The target is the capsular polysaccharide assembling protein CapF C-terminal domain-containing protein from Cyanobacteriota.

Target sequence: MKRFLSQAMNVDHRGCFWTALDQPWAEVNYVETLANKVRGNHYHQYTYELFFIISGEIEISIESLQSGERTTFLATKGEQILIEPYELHTFRTKTNAQWIAMLSQKIDPHNPDFHRLSSAAPAHQEGDIDVGLPSLVPTQPLSLLDN

Starting minibinder sequence: GVKFESRLRPTPDGGKRFKVVIDESGVKNLDEYRNDPAIREFIRLLLEFIDADSDDAASRRVDELADFLRRQQ

Co-folded model of the target and the binder:
């Protein structure tokens, strides 16, 4: 796991810009989550995931399945977290929260790269990877993003 | 070049998610990806949305992102 505590959000987008271009990203998700929710609790075998925290306070727990190293920290606006393959990660929101998640491979609903350690149920459910929250105000129509 | 697909989806609890899928299969290597004008503009617009400091600024950035994605189809 790599954690960037940069001021890229507040000074110059060039740092964030080049990090987002260090490898191809195949899927970008904007996510809104209510306070006191638990999300993730899974790992990927092949997929890298880059998180950009937009708002809120999220307790993030990461365990490397390769080394056994465990890290827990509170993430807030301006933090960037790169999750590598075989890193079990869990997000526990303490407030309403918003983030961007960039995936190095698109999610294949017939064979998703989402895995859990101790469940007979699928490591993902549609809610786990598509955790949506109420839009505060639908002020603009995104006609290209229609359903 | 690259192709973009985008979708806005309501969630079961009344929330909202937008997803952009990027097909980079027409790009030969990382340098070509990094220098692709559509990729660079998409990332620039996305970072401006992330960094928006008011509801009005965020609304403009979403509109610009939507216009950009429409032009890529």
């Amino acid at each position: 796991m790599k954690r960037f505590l940069s001021q890229a959000m507040n000074v110059d987008h060039r740092g964030c810009f080049w990090t987002a271009l260090d490898q191809p990203w195949a899927e970008v998700n904007y996510v809104e989550t209510l306070a006191n929710k638990v999300r993730g609790n899974h790992y990927h075998q092949y997929t890298y995931e880059l998180f950009f925290i937009i708002s809120g306070e999220i307790e993030i727990s990461i365990e490397s399945l390769q080394s056994g190293e465990r890290t827990t920290f509170l993430a807030t606006k301006g933090e960037q977290i790169l999750i590598e393959p075989y890193e079990l990660h869990t997000f526990r929101t303490k407030t309403n929260a918003q983030w961007i998640a960039m995936l190095s491979q698109k999610i294949d609903p017939h064979n998703p790269d989402f895995h859990r350690l101790s469940s007979a149920a699928p490591a993902h459910q549609e809610g786990d990877i598509d955790v949506g929250l109420p839009s505060l105000v639908p002020t603009q129509p995104l006609s290209l993003l229609d359903n | 070049g690259v192709k973009f697909e985008s979708r806005l989806r309501p969630t079961p609890d009344g929330g909202k998610r937008f997803k952009v899928v990027i097909d980079e299969s027409g790009v030969k290597n990382l340098d070509e990806y990094r220098n692709d004008p559509a990729i660079r503009e998409f990332i620039r617009l996305l970072l401006e949305f992330i960094d928006a400091d008011s509801d009005d600024a965020a609304s403009r950035r979403v509109d610009e992102l939507a216009d950009f994605l429409r032009r890529q189809q």

All structures and outcomes here are computed with a structural model, and none has been checked by measurement.

The first candidate carries D55P in binder helix 3, where Asp55 has no steady contact with the target. Predicted binding is greatly improved, and this becomes the working design. The pose shifts: the Pro55 backbone hydrogen-bonds to target Gln98, binder Ser59 bonds to target Glu32, and binder Val62 meets target Tyr30. Proline's rigid backbone may help seat the helix against the target.

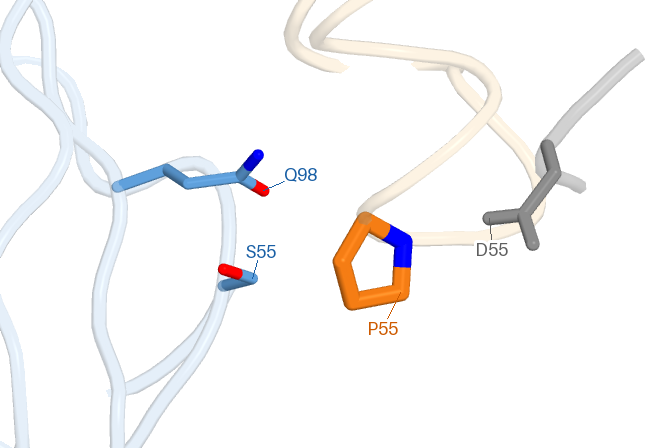
D55P near target Ser55 and Gln98, with the old binder laid onto the new pose, the old side chain gray, the new one orange and target residues blue. Throughout, dashed lines are the polar contacts of just the one model drawn; only those that persist from model to model count as bonds in the text.

E5N/R17L changes binder strands 1 and 2. Glu5 grazes target Pro134 and Ser135, while Arg17 bonds to the backbone of target Gly127 and forms a salt bridge with Asp128. Predicted binding is essentially unchanged. Asn5 has no stable partner and Leu17 only brushes target Tyr30 and Val31, suggesting that the salt bridge is dispensable. Neither change is kept.

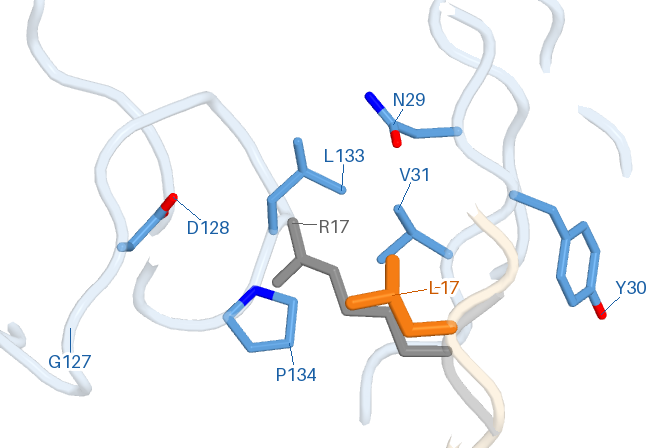
R17L among target Tyr30, Val31, Gly127 and Asp128.

K16M/R34I replaces Lys16 in strand 2, which pairs backbones with target Glu32, and Arg34 in helix 1, which touches target Trp18, bonds to the Leu21 backbone and forms a salt bridge with Asp22. The candidate ranks far lower. In a shifted pose, Met16 keeps a hydrogen bond to Glu32 but loses the pairing, and Ile34 reaches only Trp18. Either loss could be responsible.

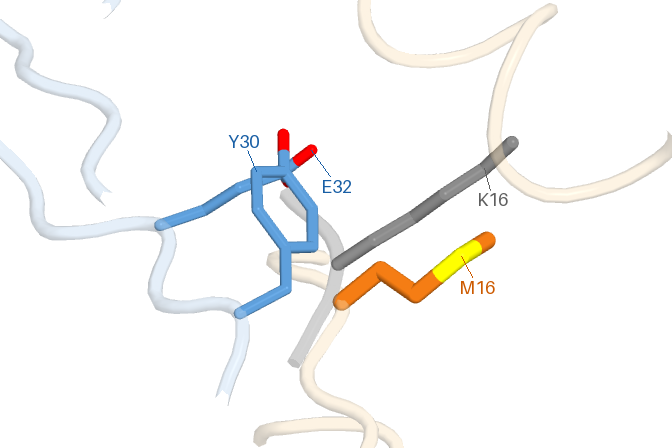
K16M beside target Tyr30 and Glu32.

In helix 2, L47R replaces a leucine that rests against target Cys16 and Phe17. The change is predicted to impair binding severely. Arg47 lies against target Trp18 instead, and the pose moves, taking binder Leu30 off target Asp22 and Gln23. A long, charged side chain probably fits this nonpolar patch poorly.

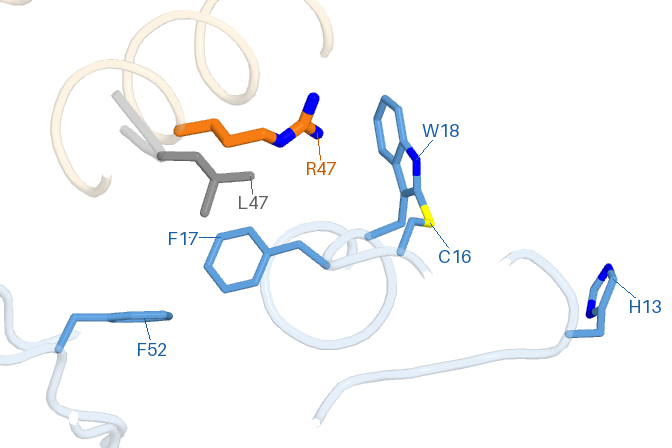
L47R with target Cys16, Phe17 and Trp18.

R7M/A58E alters Arg7 in strand 1, which lies on target Gly132 and Leu133, and Ala58 in helix 3, which skims target Tyr30, Ile54 and Gln98. Predicted binding is reduced. The pose shifts, leaving Met7 in faint contact with target Asn147 and Glu58 with Gln98. The cause could be lost packing or a new charge near nonpolar side chains.

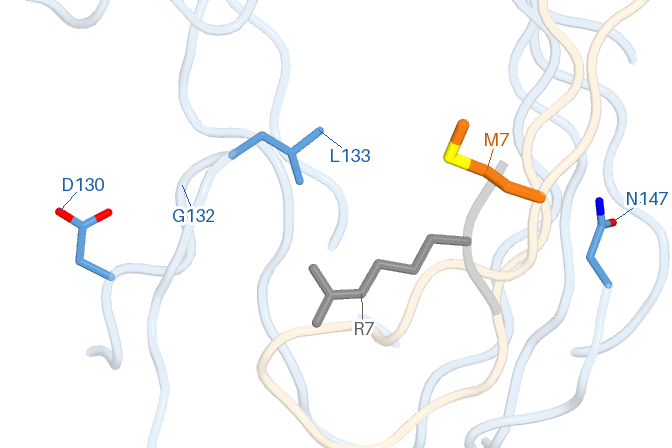
R7M near target Gly132, Leu133 and Asn147.

Y33E/R34V changes neighbours in helix 1. Tyr33 sits against target Leu21, Gln23 and Pro24 and bonds to the Trp25 backbone, while Arg34 engages target Trp18, Leu21 and Asp22. This pair ranks far lower than the working design. Neither new residue holds a contact, and the binder adopts a different pose, which suggests that the original pair helps position it.

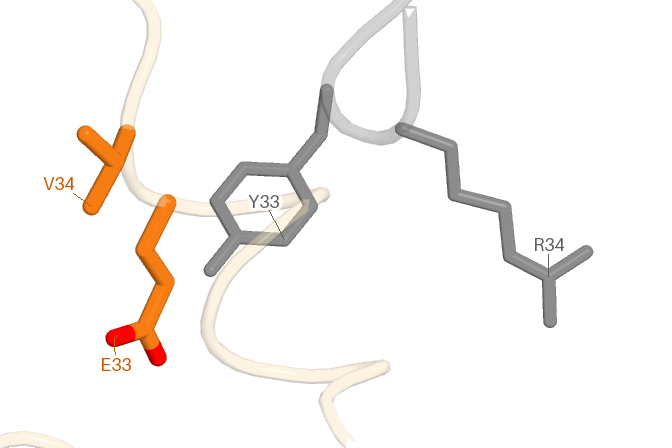
Y33E/R34V, with the old binder laid onto the new pose and no target residue close enough to draw.

Y33H changes only that tyrosine, with its contacts along the target from Leu21 to Trp25. Predicted binding is sharply reduced. The model cannot place the binder reliably, so new contacts cannot be read. Tyr33 appears important in itself, perhaps because histidine is too small and polar to cover the same surface.

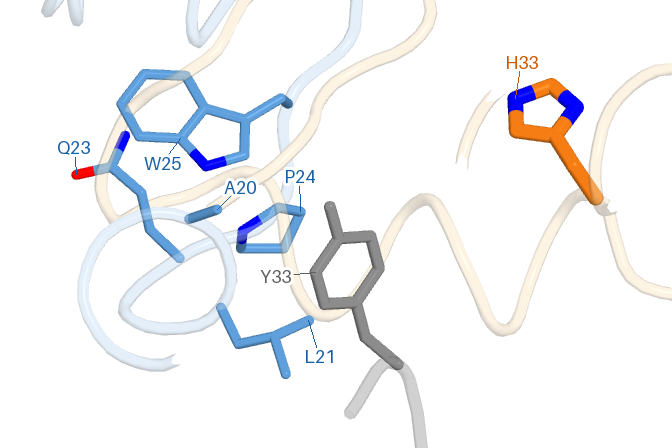
Y33H laid onto the earlier design's pose, near target Leu21, Gln23, Pro24 and Trp25.

L46P/I50V falls in helix 2. Leu46 contacts target Val28 and Met102, and Ile50 touches target Phe52 while its backbone bonds to Lys77. The candidate ranks much lower, and its placement on the target is uncertain. Proline within a helix breaks backbone hydrogen bonding and is the likelier cause, though the smaller valine may contribute.

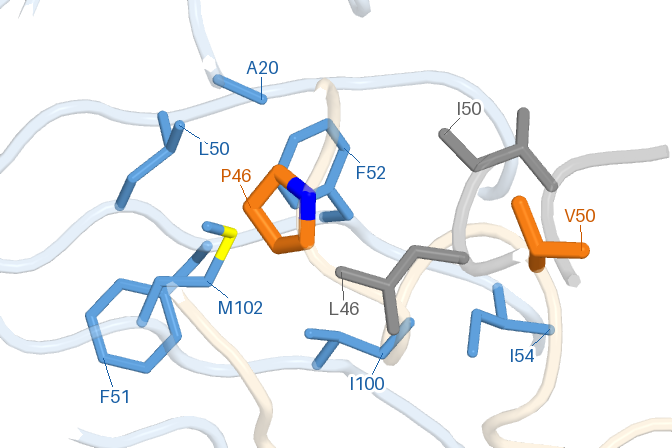
L46P/I50V laid onto the earlier design's pose, near target Phe52, Ile100 and Met102.

K19Y/E24Y puts tyrosines in strand 2 and the following loop. Lys19 forms a salt bridge with target Glu27 and also contacts Asn29, Asp128, Asp130 and Leu133; binder Glu24 lightly touches target Pro24 through Ala26. The pair is predicted to impair binding. Tyr19 meets target Asn29 and Leu142, and Tyr24 rests on Pro24. The pose shifts and binder Tyr33 loses its contacts with target Leu21 and Trp25, which may outweigh the new packing.

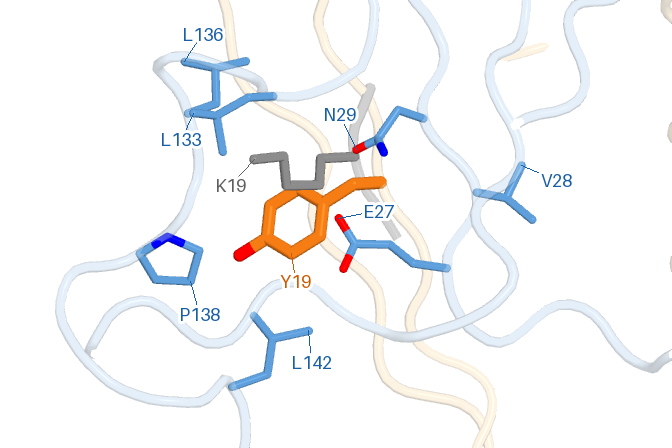
K19Y with target Glu27, Asn29, Leu133 and Leu142.

E5R/D51Q replaces the lightly engaged Glu5 of strand 1 and Asp51 of helix 2, which hydrogen-bonds to target His13. Predicted binding is greatly reduced. Arg5 finds no lasting contact, and Gln51 leaves His13 and merely grazes target Lys77. Losing the His13 bond is a plausible cause, but the two changes are not tested apart.

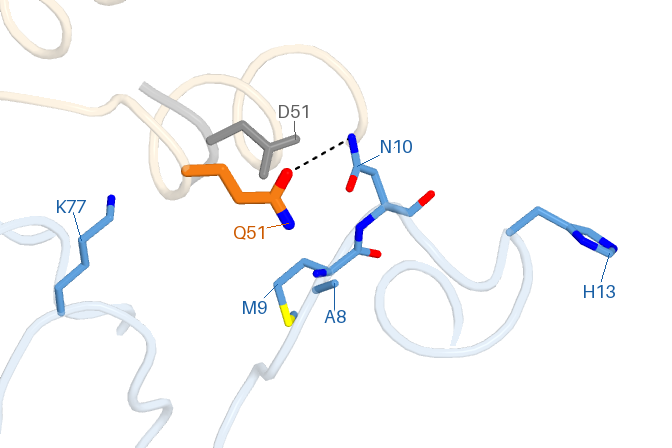
D51Q near target His13 and Lys77.

L47K returns to the helix 2 leucine on target Cys16 and Phe17. It ranks far lower. Like arginine, lysine ends up against target Trp18 in a shifted pose, strengthening the inference that this patch disfavors long, positively charged side chains.

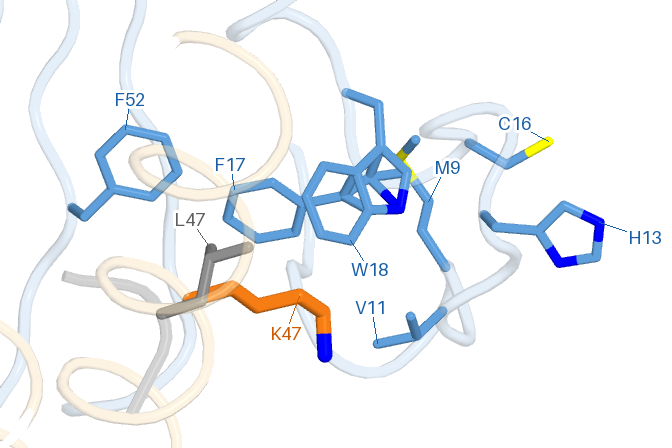
L47K among target Cys16, Phe17, Trp18 and Phe52.

In strand 2, I22Y replaces an isoleucine that both touches target Ala26 and pairs with its backbone. Predicted binding is reduced. Tyr22 lies against target Trp25 and Ala26 and bonds to the Trp25 backbone, but the strand pairing at this position disappears, as does binder Tyr33's bond to Trp25. The ring seems too bulky to preserve that arrangement.

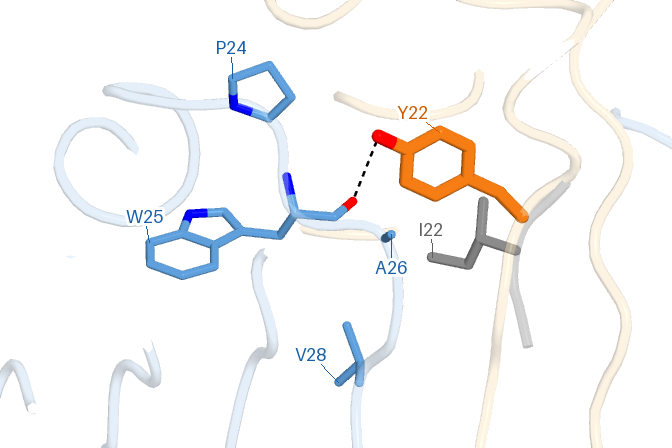
I22Y beside target Trp25 and Ala26.

I22V/L47V shortens two binder side chains, Ile22 on target Ala26 and Leu47 on target Cys16 and Phe17. The candidate ranks about level and is not kept. Val22 preserves both packing and backbone pairing, while Val47 touches target His13 and Cys16. Both positions appear to tolerate a smaller aliphatic residue.

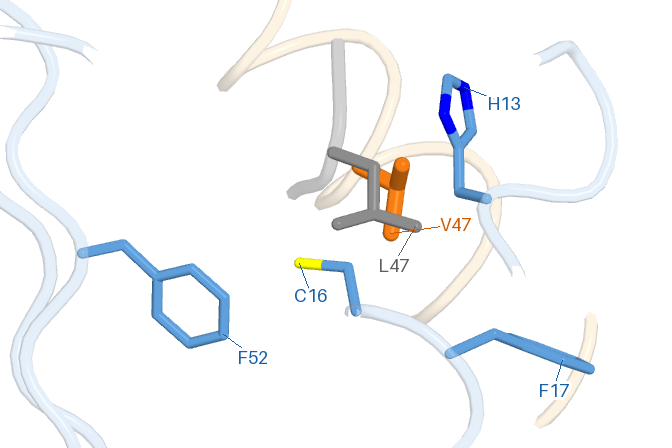
L47V with target His13, Cys16 and Phe17.

L30N/D51L changes Leu30 in helix 1, which leans on target Asp22 and Gln23, and Asp51, the helix 2 partner of target His13. Together they are predicted to impair binding strongly. Asn30 bonds to the Asp22 backbone and touches target Pro24; Leu51 still touches His13, but its side chain cannot hydrogen-bond. The pose shifts and helix 3 loses its bonds to target Gln98 and Glu32. This again suggests a role for Asp51 without isolating it.

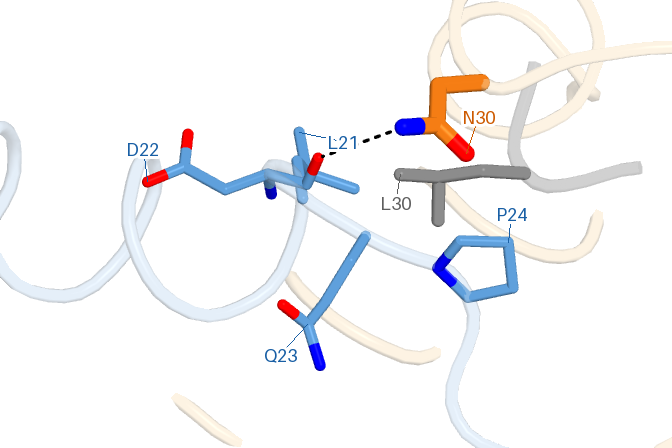
L30N near target Asp22, Gln23 and Pro24.

R17H/F18L alters adjacent residues of strand 2. Arg17 reaches target Gly127 and Asp128, and Phe18 lies against target Tyr30 while pairing with its backbone. Predicted binding is improved, and both changes join D55P in the working design. His17 hydrogen-bonds to target Asn29, and Leu18 keeps the pairing without the side-chain packing. The new bond may steady the paired strands, even though binder Lys19 loses its salt bridge to target Glu27, but neither change can be credited alone.

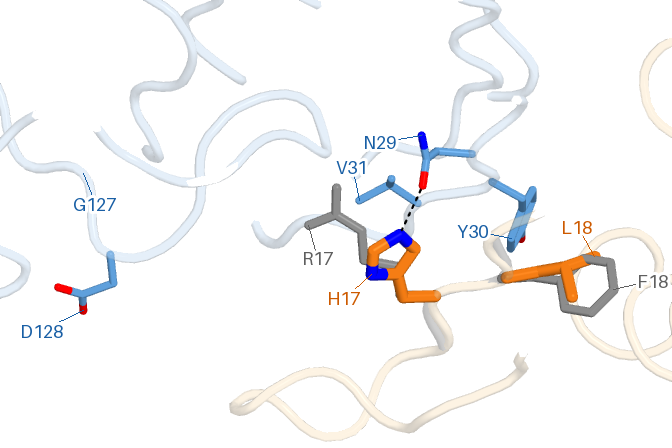
R17H/F18L with target Asn29, Tyr30, Gly127 and Asp128.

P12E/I43V replaces Pro12, a loop residue with no settled target contact, and Ile43 in helix 2, which touches target Phe17 and Ala20. Predicted binding is about the same, so the working design stands. Glu12 remains free and Val43 retains only Phe17. Binder Asp13 gains a salt bridge to target Arg39, possibly offsetting the lost packing.

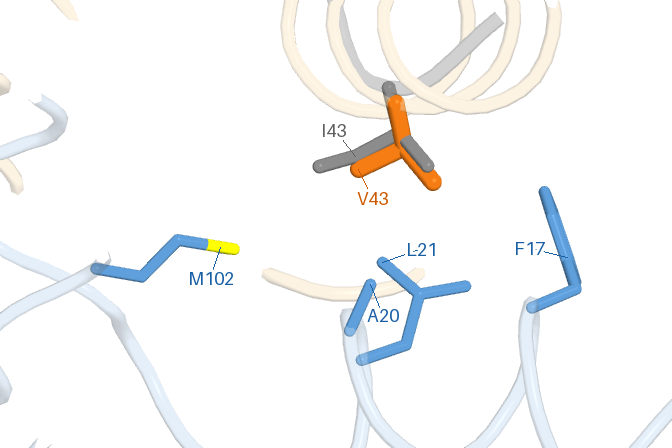
I43V near target Phe17 and Ala20.

D13Y/F42W enlarges loop residue Asp13, which touches target Leu34, and Phe42 in helix 2, which sits on target Val28. The ranking hardly moves, and neither change is adopted. Tyr13 adds contact with target Lys37 and Trp42 stays on Val28. The pose shifts and binder Ile22 and Leu30 lose some packing, so gains and losses may cancel.

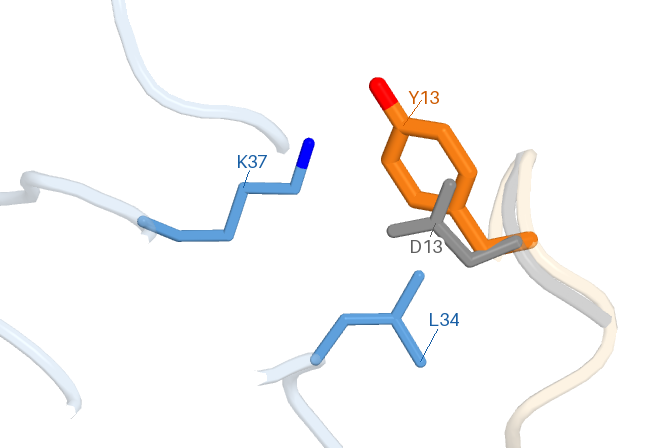
D13Y beside target Leu34 and Lys37.

In helix 3, A58L/S59M replaces Ala58, just within reach of target Tyr30, Ile54 and Gln98, and Ser59, which bonds to target Glu32. Predicted binding is effectively unchanged, and the pair is set aside. Leu58 now sits firmly against those same neighbours and Met59 meets Tyr30. However, the helix loses its bonds to Glu32 and Gln98, apparently an even trade of polar contacts for packing.

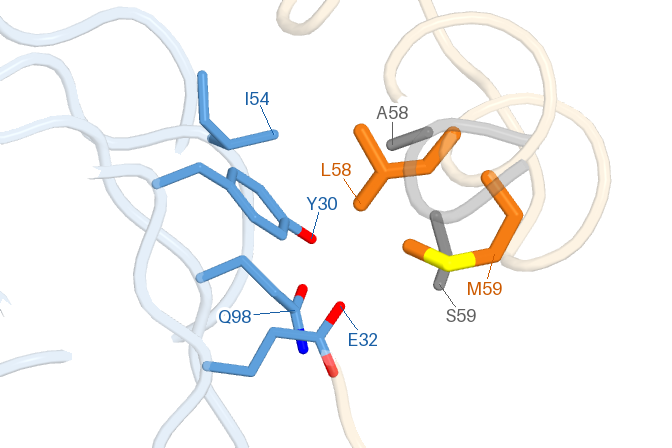
A58L/S59M among target Tyr30, Glu32, Ile54 and Gln98.

D13E lengthens the acidic binder loop residue that touches target Leu34. It ranks about the same and is not carried forward. Glu13 adds contact with target Lys37 and a salt bridge to Arg39, while binder Tyr33 and Arg34 lose packing against target Leu21. A salt bridge from this loop may simply be worth little.

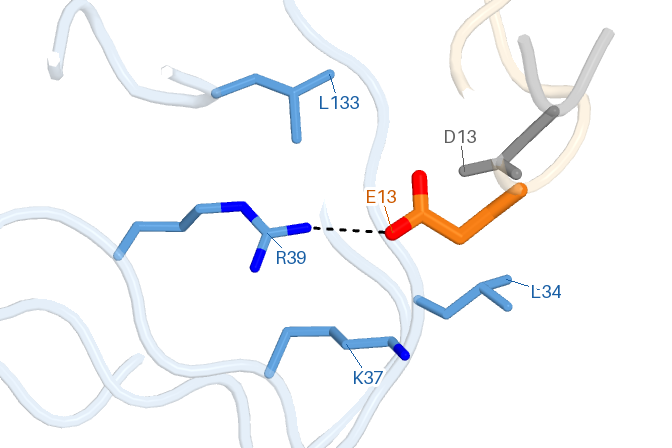
D13E with target Leu34, Lys37 and Arg39.

The best design overall is R17H/F18L/D55P, which ranks far higher than the start and has a confidently predicted interface.

Final sequence: GVKFESRLRPTPDGGKHLKVVIDESGVKNLDEYRNDPAIREFIRLLLEFIDADSPDAASRRVDELADFLRRQQ

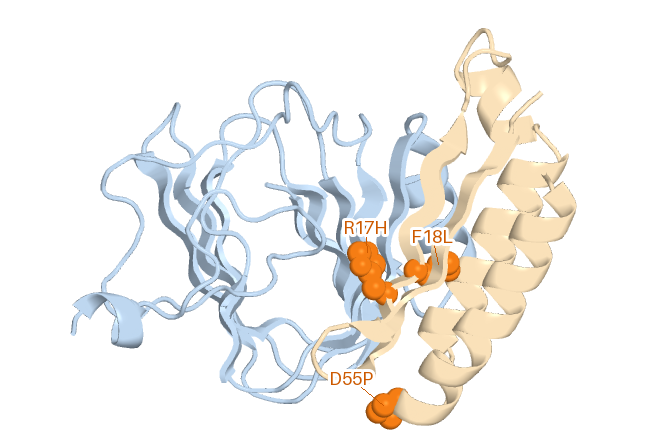
The final complex, with the target pale blue, the binder pale orange and the side chains of R17H/F18L/D55P as orange spheres.

The predictions favor a binder whose strand 2 pairs backbones with target Glu32, Tyr30, Val28 and Ala26 through positions 16, 18, 20 and 22. His17 and Leu18 suit this strand as a pair, and position 22 prefers isoleucine or valine to tyrosine. In helix 1, they favor Tyr33 against target Leu21 through Pro24, supported by Leu30 and by Arg34 opposite target Asp22.

Helix 2 does best with nonpolar side chains at 42, 43, 47 and 50, facing target Val28, Phe17, Cys16 and Phe52, and probably with aspartate at 51 for target His13. Proline at 55 gives the largest predicted gain, bringing helix 3 to target Tyr30, Glu32 and Gln98.

The predictions disfavor positive charge at binder position 47, a bulky ring at 22, replacement of Tyr33 and, probably, proline inside helix 2. Extra contacts at 13 or 58 bring no clear predicted benefit in the candidates tried.